The target was p2-like prophage tail protein X from Paraburkholderia.

Target sequence: MAKTIRTSDGDVLDELCYAFYGSLAGVVEAVYEANPGLAARTQPFAAGILITLPDLDVQRDEPVQLWT

Starting antibody Fv, numbered sequentially along each chain: VH: QVQLQQSGPRLVRPSQTLSLTCAISGDSITNTDYAWSWIRQSPSRGLEWLGRTYYRSSWQNDYAVSVKSRITVNPDTSRNQFTLQLNSVTPEDTALYYCARELNSDTLIYIEYWGQGTLVTVSS VL: QSALTQPASVSGSPGQSITISCTGTSSGGVHLVGPTWYQQHPDKAPKVLLYYASDRPSGVSSRFSGSKSGNTASLTISGLQAEDQADYHCSSLVGGGLWVFGGGTKLTVL

Predicted starting complex, target first:
């Protein structure tokens, strides 16, 4: 199920994608395809930009956690 | 309107399994707008999100890295409830355990409703 | 060690404004995404105050405001009142929709 998220000031697309999908492989490209014109926007983003996150079947990367 | 009622034992011995149940009233566990999660709180580690279960075409689970090897969160659709199982507990698992409904629709993502909390002590 | 750094305590006088910070730790690789603030009174479950750094759910007083700059989120409470004395927790999304929390901040109203 696709979601629409709203940016906070200073957000960057690859960090958003990783936080929501857990992987970057093919994800950023799919998000650009779902959001015409997004690639032309300056990053980091201003607050209030709506980004559609398509429903992708991605495998989560194994995170390294250095905190408890 | 929505209420989360927790139940389960409050004392668990080390190496055993901690099991808690959260009963849902005023909503359905199969509502795809929500996820159903467990969070715990202790003086030493503060709030720790443990994991969730949710329905998206089939039942899905996400677990915190720190407990992933020991945790299971299971839905029970017939009783409209979900459970926490945490295996091989130690005294460091002593905490106040909350179940919660996470809002996970559209742009609204946060932990919305919390149960009353269950203090679980892990001690010999 | 928490994934997110908050001051252990802050204090203020009635009517003043205070700010509580929440910083993603560089050693943990946490970049704040969807920073969310919760208020917790003694013996009560946390209650959401802000999500997406600055958005307020319906029913939350406009005295609570938030911002994010770099990898630090800030919660500001204006017009401080005695009932604002509570613990405040920040959270962030990490790798694949998981939540992490800061260590919490105890606010004392003097």

Every structure and every verdict on binding below came from computation, not from experiment.

## Candidate 1

Mutating heavy-chain Asn104 to Tyr and light-chain His31 to Tyr gave a poorer predicted binder than the starting design. Asn104, in CDR-H3, had hydrogen-bonded to target Lys3, while His31, in CDR-L1, had rested against target Glu15 and hydrogen-bonded to it. The larger rings may not have fitted these polar sites, but the candidate could not be placed reliably, and neither mutation could be blamed alone.

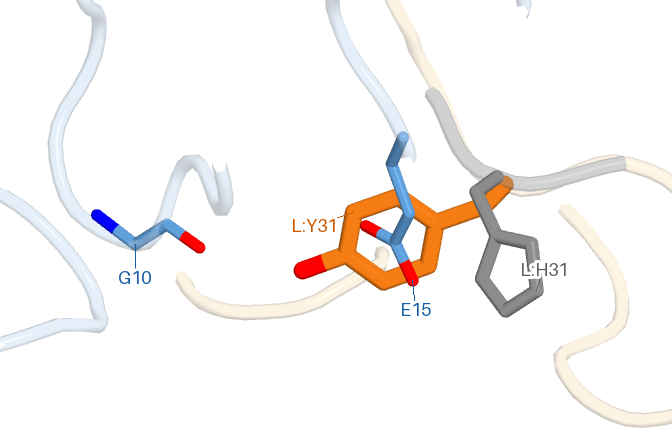
Light-chain His31 to Tyr on the earlier pose, with the old side chain gray, the new one orange, and target Gly10 and Glu15 blue. Only one of the repeated predictions is pictured each time, with dashes for its possible hydrogen bonds; the description keeps to bonds found in a majority of the models.

## Candidate 2

Light-chain Gly28 to Trp and Val33 to Trp, both in CDR-L1, were together predicted to be severely damaging. Gly28 had only grazed target Leu66 and Trp67, whereas Val33 had nestled against a hydrophobic patch of target Leu16, Ala19 and Phe20. No dependable pose emerged, perhaps because the tryptophans demanded more room than the loop had.

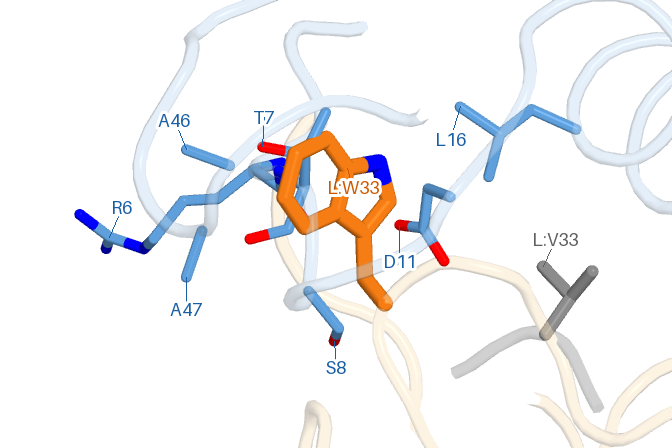
Light-chain Val33 to Trp on the earlier pose, near target Arg6, Ser8, Asp11 and Leu16.

## Candidate 3

Light-chain Gly97 to Val was computed to be strongly unfavorable. The backbone of this CDR-L3 glycine had hydrogen-bonded to the backbone of target Ala19, and with valine the binding mode became uncertain. Glycine permits close approaches and conformations that a branched residue resists, which may explain the loss.

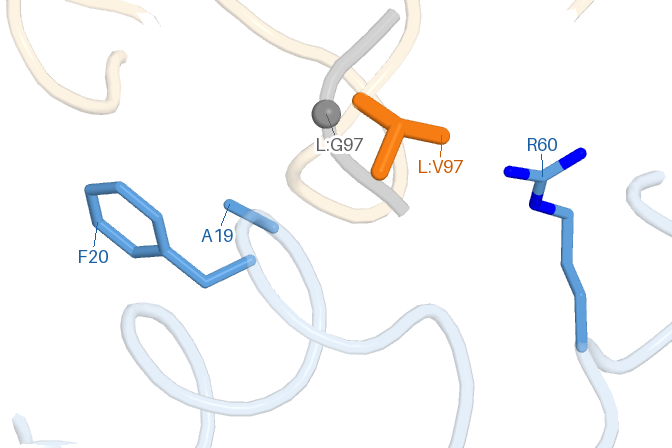
Light-chain Gly97 to Val on the earlier pose, beside target Ala19, Phe20 and Arg60.

## Candidate 4

Next door, light-chain Gly96 to Met was predicted to be tolerated, without gain, so the starting design was retained. Glycine had made backbone hydrogen bonds to target Tyr18, Ala19 and Arg60; methionine lay against target Tyr21 in a shifted pose. Heavy-chain Asp62 lost its salt bridge to target Arg60, and heavy-chain Tyr54 replaced Asn104 in bonding to target Lys3. One set of contacts had apparently been traded for a comparable one.

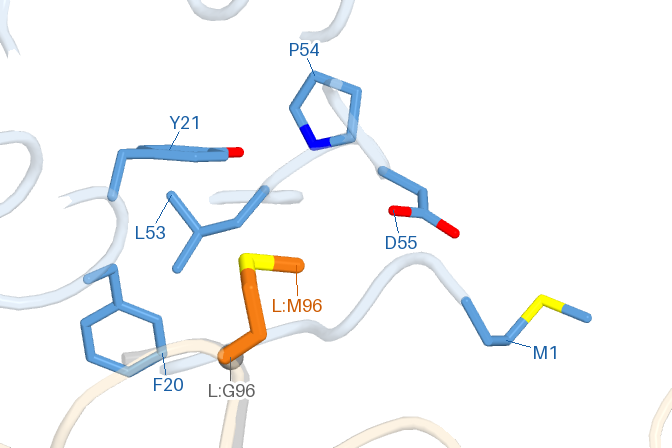
Light-chain Gly96 to Met in the new pose, near target Phe20 and Tyr21.

## Candidate 5

Combining heavy-chain Ile109 to Asn with light-chain Val33 to Pro produced a poorer predicted binder. Both original residues had contacted target Phe20, from CDR-H3 and CDR-L1 respectively. Asparagine would bring a polar group to that greasy surface, and proline would constrain its loop. With no trustworthy pose, either explanation remained possible.

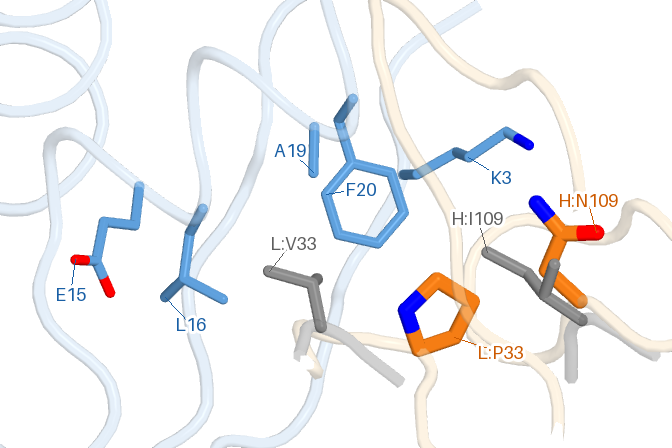
Light-chain Val33 to Pro and heavy-chain Ile109 to Asn on the earlier pose, near target Leu16, Ala19 and Phe20.

## Candidate 6

Combining heavy-chain Leu103 to Ile with light-chain Leu93 to Ile produced a better predicted binder, which became the best design so far. Position 103, in CDR-H3, had no persistent target contact before or after. Position 93, in CDR-L3, lost its contact with target Phe20, as did heavy-chain Ile109, and heavy-chain Val65 parted from target Gln65. The contacts did not explain the gain, and neither mutation was tested separately.

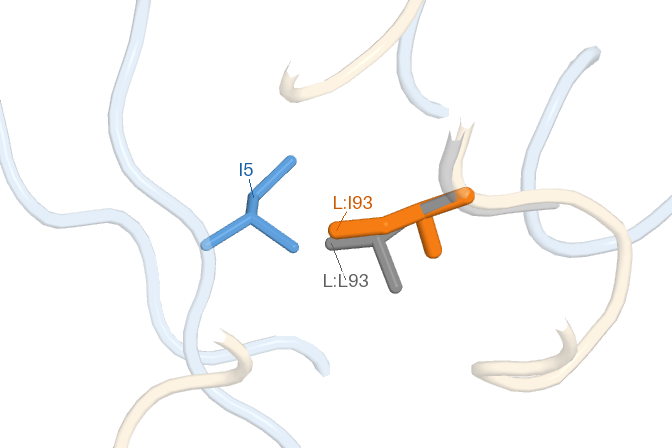
Light-chain Leu93 to Ile in the new pose, with target Ile5.

## Candidate 7

Light-chain Asp55 to Glu was computed to be neutral relative to the best design so far and was not kept. The CDR-L2 aspartate had formed a salt bridge with target Arg6, which the longer glutamate only brushed. Preserving a negative charge nearby may have been enough.

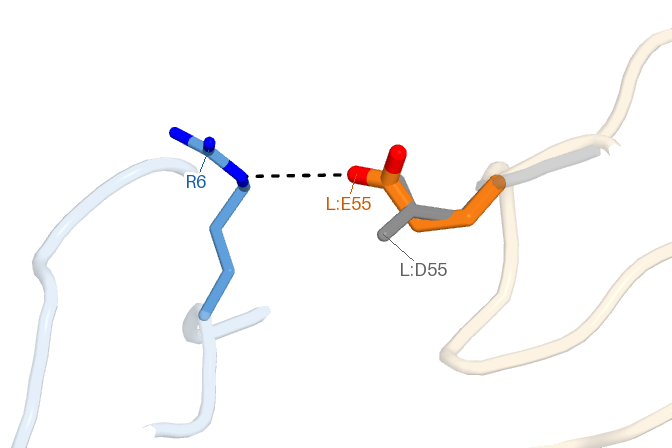
Light-chain Asp55 to Glu in the new pose, beside target Arg6.

## Candidate 8

Light-chain Pro35 to Val was predicted to be highly advantageous and was carried forward. The CDR-L1 proline had scarcely reached target Ser8, and valine made no consistent contact. The gains lay elsewhere: heavy-chain Thr107 hydrogen-bonded to target Arg6, heavy-chain Ile109 returned to target Phe20, and the backbone of light-chain Tyr52 bonded to target Ser8. Removing the rigid proline may have let the surrounding loops settle against the target.

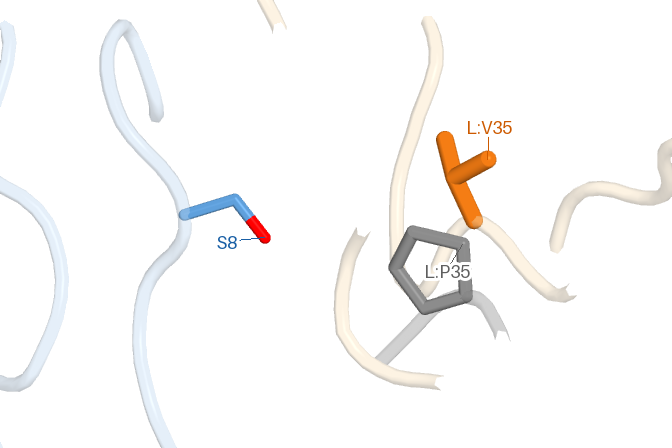
Light-chain Pro35 to Val, with target Ser8.

## Candidate 9

The framework mutation light-chain Tyr51 to Met was computed to be unfavorable. Tyrosine had made only glancing contact with target Arg6, and methionine made none that lasted. So small a difference hardly explained the result, although the ring might have supported neighboring loops.

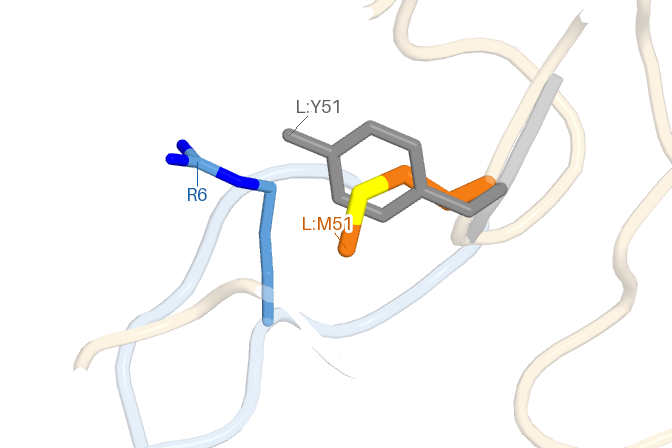
Light-chain Tyr51 to Met, with target Arg6.

## Candidate 10

Changing light-chain Leu32 to Arg yielded a much poorer predicted binder. This CDR-L1 leucine had lightly touched target Asp11. A positive charge might seem suited to an acidic neighbor, yet no convincing complex was obtained. Arginine may have disturbed the loop that presented light-chain His31 and Val33.

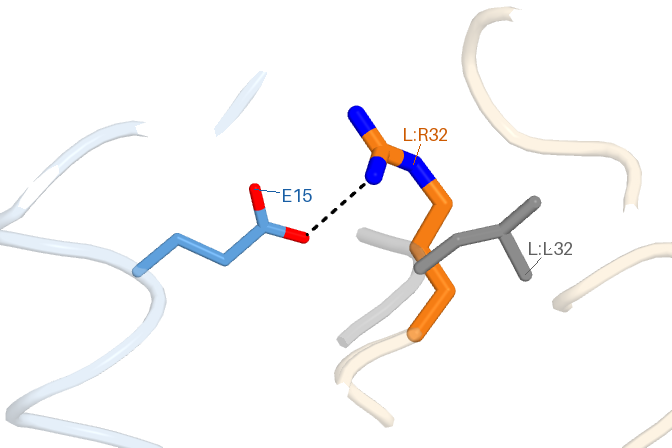
Light-chain Leu32 to Arg, with target Glu15.

## Candidate 11

Heavy-chain Asn104 to Asp, paired with light-chain Leu98 to Lys, was predicted to be very damaging. Asp104 formed a salt bridge with target Lys3 in place of a hydrogen bond, while Lys98, in CDR-L3, lost leucine's marginal contact with target Arg60. Heavy-chain Lys68 gained a salt bridge to target Glu62. However, heavy-chain Asp106 and Leu108 lost their backbone hydrogen bonds to target Lys3, and heavy-chain Thr107 lost its bond to target Arg6. The new charge pairs evidently did not compensate.

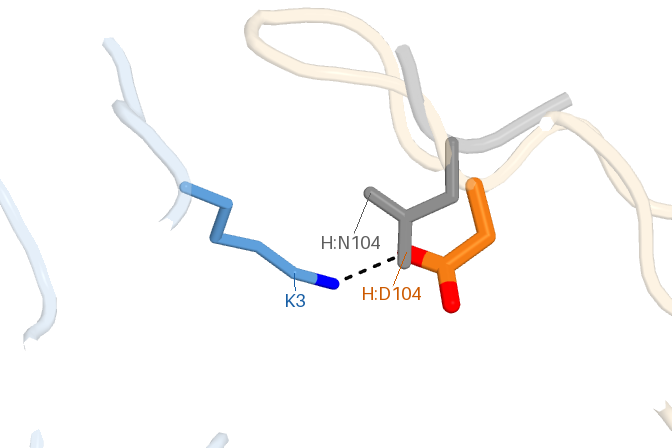
Heavy-chain Asn104 to Asp in the paired mutant, with target Lys3.

## Candidate 12

On its own, heavy-chain Asn104 to Asp was predicted to be tolerated, but was not adopted. The salt bridge to target Lys3 formed again, seemingly offset by the loss of contacts between that lysine and heavy-chain Asp106, Leu108 and Ile109. The comparison implicated light-chain Leu98 to Lys, alone or in combination, in the previous candidate's large decline.

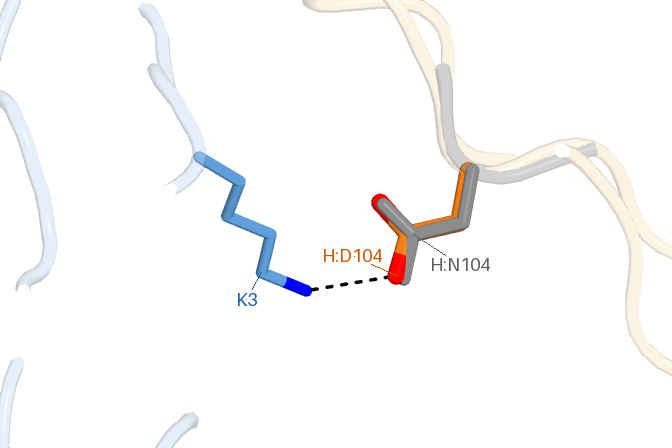
Heavy-chain Asn104 to Asp alone, with target Lys3.

## Candidate 13

With heavy-chain Leu108 to Glu, the antibody was a poorer predicted binder. The backbone bond from this position to target Lys3 disappeared, as did that of heavy-chain Asp106, and heavy-chain Thr107 let go of target Thr4 and Arg6. New contacts with target Arg60 and Gln65 arose elsewhere. The charged side chain probably unsettled CDR-H3, even though the original contact had run through the backbone.

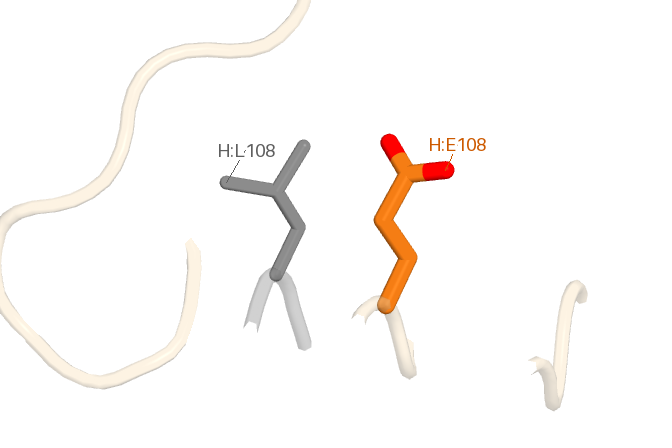
Heavy-chain Leu108 to Glu, with no target residue near enough to draw.

## Candidate 14

Light-chain Gly96 to Leu was computed to be markedly unfavorable. Leucine kept the backbone bond to target Ala19 but lost those to Tyr18 and Arg60. The salt bridge from heavy-chain Asp62 to target Arg60 also broke, and heavy-chain Arg56 approached the similarly charged target Lys3. Since methionine had been tolerated here in the starting design, size alone was an unlikely cause; branched leucine may have been less able to find an alternative fit.

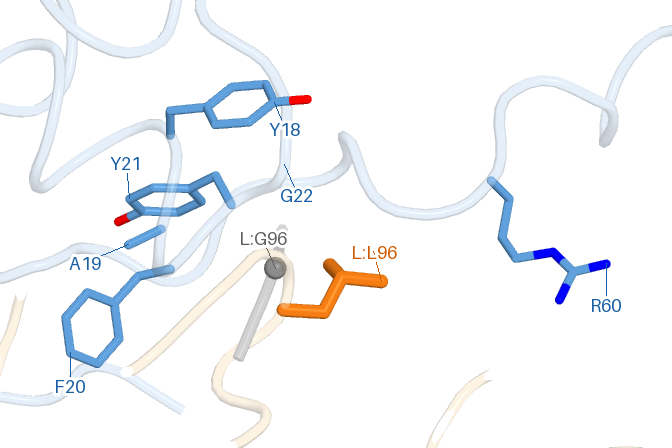
Light-chain Gly96 to Leu, near target Tyr18, Ala19 and Arg60.

## Candidate 15

Heavy-chain Thr107 to Val was computed to be favorable and joined the best design so far. Threonine had leaned on target Thr4 and hydrogen-bonded to target Arg6. Valine, similar in shape but with a methyl replacing the hydroxyl, packed against both. Arginine offers a hydrocarbon stem as well as a charged tip, and nonpolar contact may have been worth more here than a hydrogen bond in competition with water.

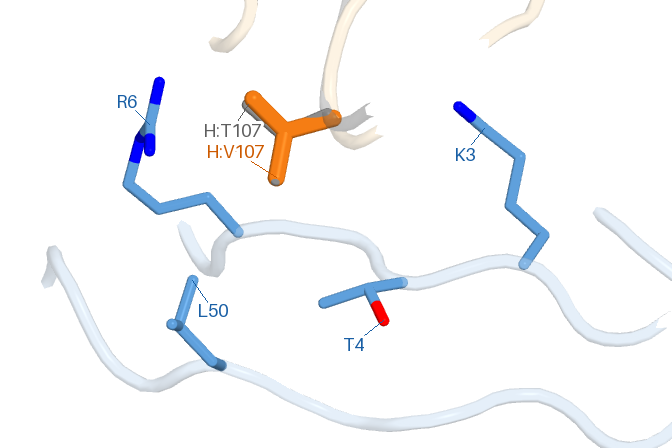
Heavy-chain Thr107 to Val, among target Lys3, Thr4, Arg6 and Leu50.

## Candidate 16

The charge reversal heavy-chain Arg56 to Asp, in CDR-H2, was predicted to be tolerated and was left behind for lack of gain. A salt bridge with target Asp55 gave way to a close pairing of negative charges. The contacts did not account for the unchanged outcome, though solvent may have screened these charges.

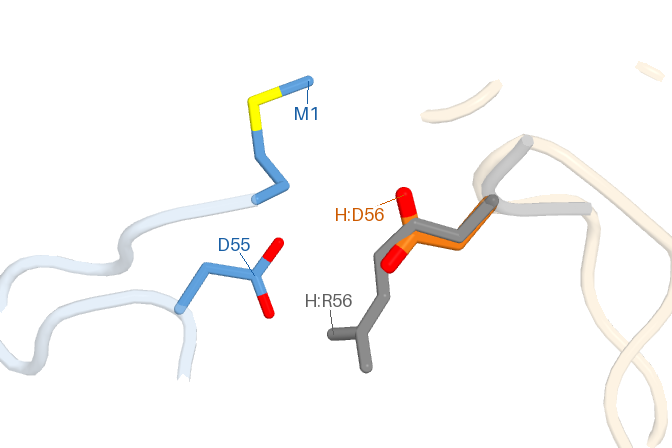
Heavy-chain Arg56 to Asp, near target Met1 and Asp55.

## Candidate 17

Heavy-chain Arg56 to Tyr together with heavy-chain Ser105 to Glu made a poorer predicted binder. Tyrosine exchanged the salt bridge for packing and hydrogen bonds with target Met1 and Asp55, while position 105 remained at the fringe of target Lys3. Meanwhile, heavy-chain Asp62 stopped packing against target Arg60, and heavy-chain Leu108 lost its backbone bond to target Lys3. These losses may have outweighed the local gains, but the mutations' effects could not be separated.

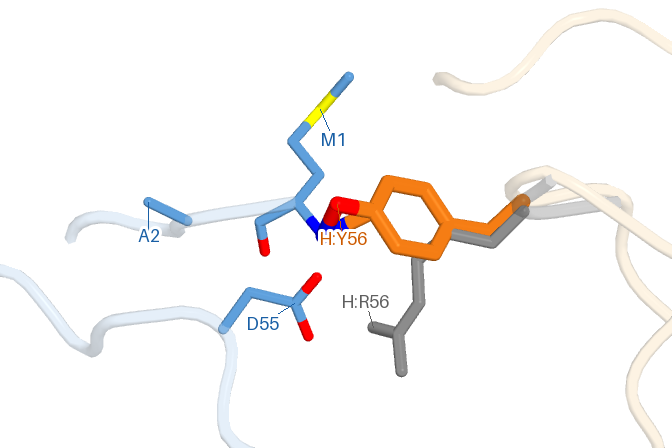
Heavy-chain Arg56 to Tyr, near target Met1, Ala2 and Asp55.

## Candidate 18

Heavy-chain Asp106 to Leu was predicted to be damaging. The aspartate's backbone had hydrogen-bonded to target Lys3, whereas leucine merely skimmed target Thr4. Aspartate often stabilizes turns, and it may have held this stretch of CDR-H3 in position.

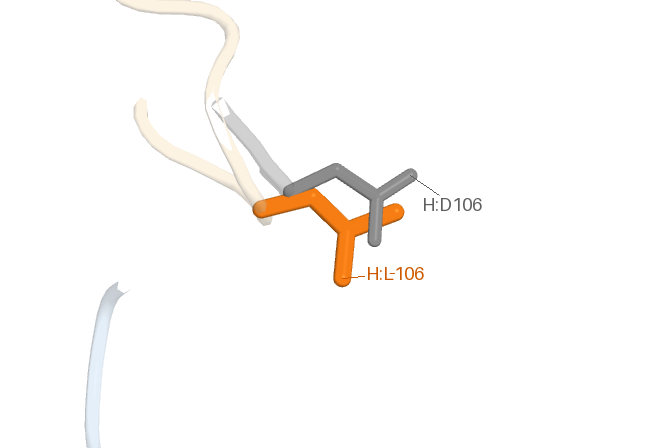
Heavy-chain Asp106 to Leu, with no target residue within drawing distance.

## The resulting design

The best design overall carried heavy-chain Leu103 to Ile and Thr107 to Val, with light-chain Pro35 to Val and Leu93 to Ile. It was a far better predicted binder than the start, and its interface was modelled with confidence.

Final sequence: VH: QVQLQQSGPRLVRPSQTLSLTCAISGDSITNTDYAWSWIRQSPSRGLEWLGRTYYRSSWQNDYAVSVKSRITVNPDTSRNQFTLQLNSVTPEDTALYYCAREINSDVLIYIEYWGQGTLVTVSS VL: QSALTQPASVSGSPGQSITISCTGTSSGGVHLVGVTWYQQHPDKAPKVLLYYASDRPSGVSSRFSGSKSGNTASLTISGLQAEDQADYHCSSIVGGGLWVFGGGTKLTVL

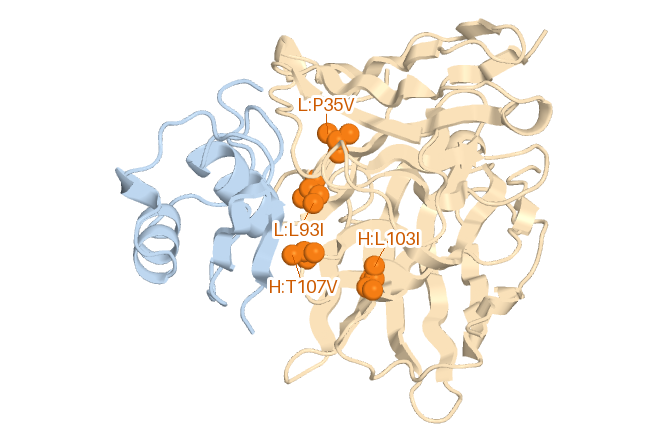
The final complex, with the target pale blue, the binder pale orange and the mutated side chains as orange spheres.

The predictions favored modest aliphatic side chains on the target's Leu16, Ala19 and Phe20 patch, supplied in the final model by light-chain Val33 and Ile93 and heavy-chain Ile109. Light-chain Gly95, Gly96 and Gly97 brought their backbone to target Tyr18, Ala19 and Arg60. Along target Lys3 to Arg6, the preferred arrangement combined a polar heavy-chain Asn104, backbone bonds from heavy-chain Asp106 and Leu108, and a nonpolar heavy-chain Val107, with light-chain Tyr52 against target Ile5 and Arg6.

Complementary polar residues completed the interface: light-chain His31, Asp55 and Lys68 met target Glu15, Arg6 and Asp11 respectively, and heavy-chain Asp62 met target Arg60. Valine was strongly preferred to proline at light-chain position 35, despite lacking direct contact.

The predictions argued against branched residues at light-chain positions 96 and 97, added bulk in CDR-L1, and replacing light-chain Tyr51 with methionine. They also gave no reward for new salt bridges or aromatic contacts that came at the expense of the backbone hydrogen bonds between CDR-H3 and target Lys3.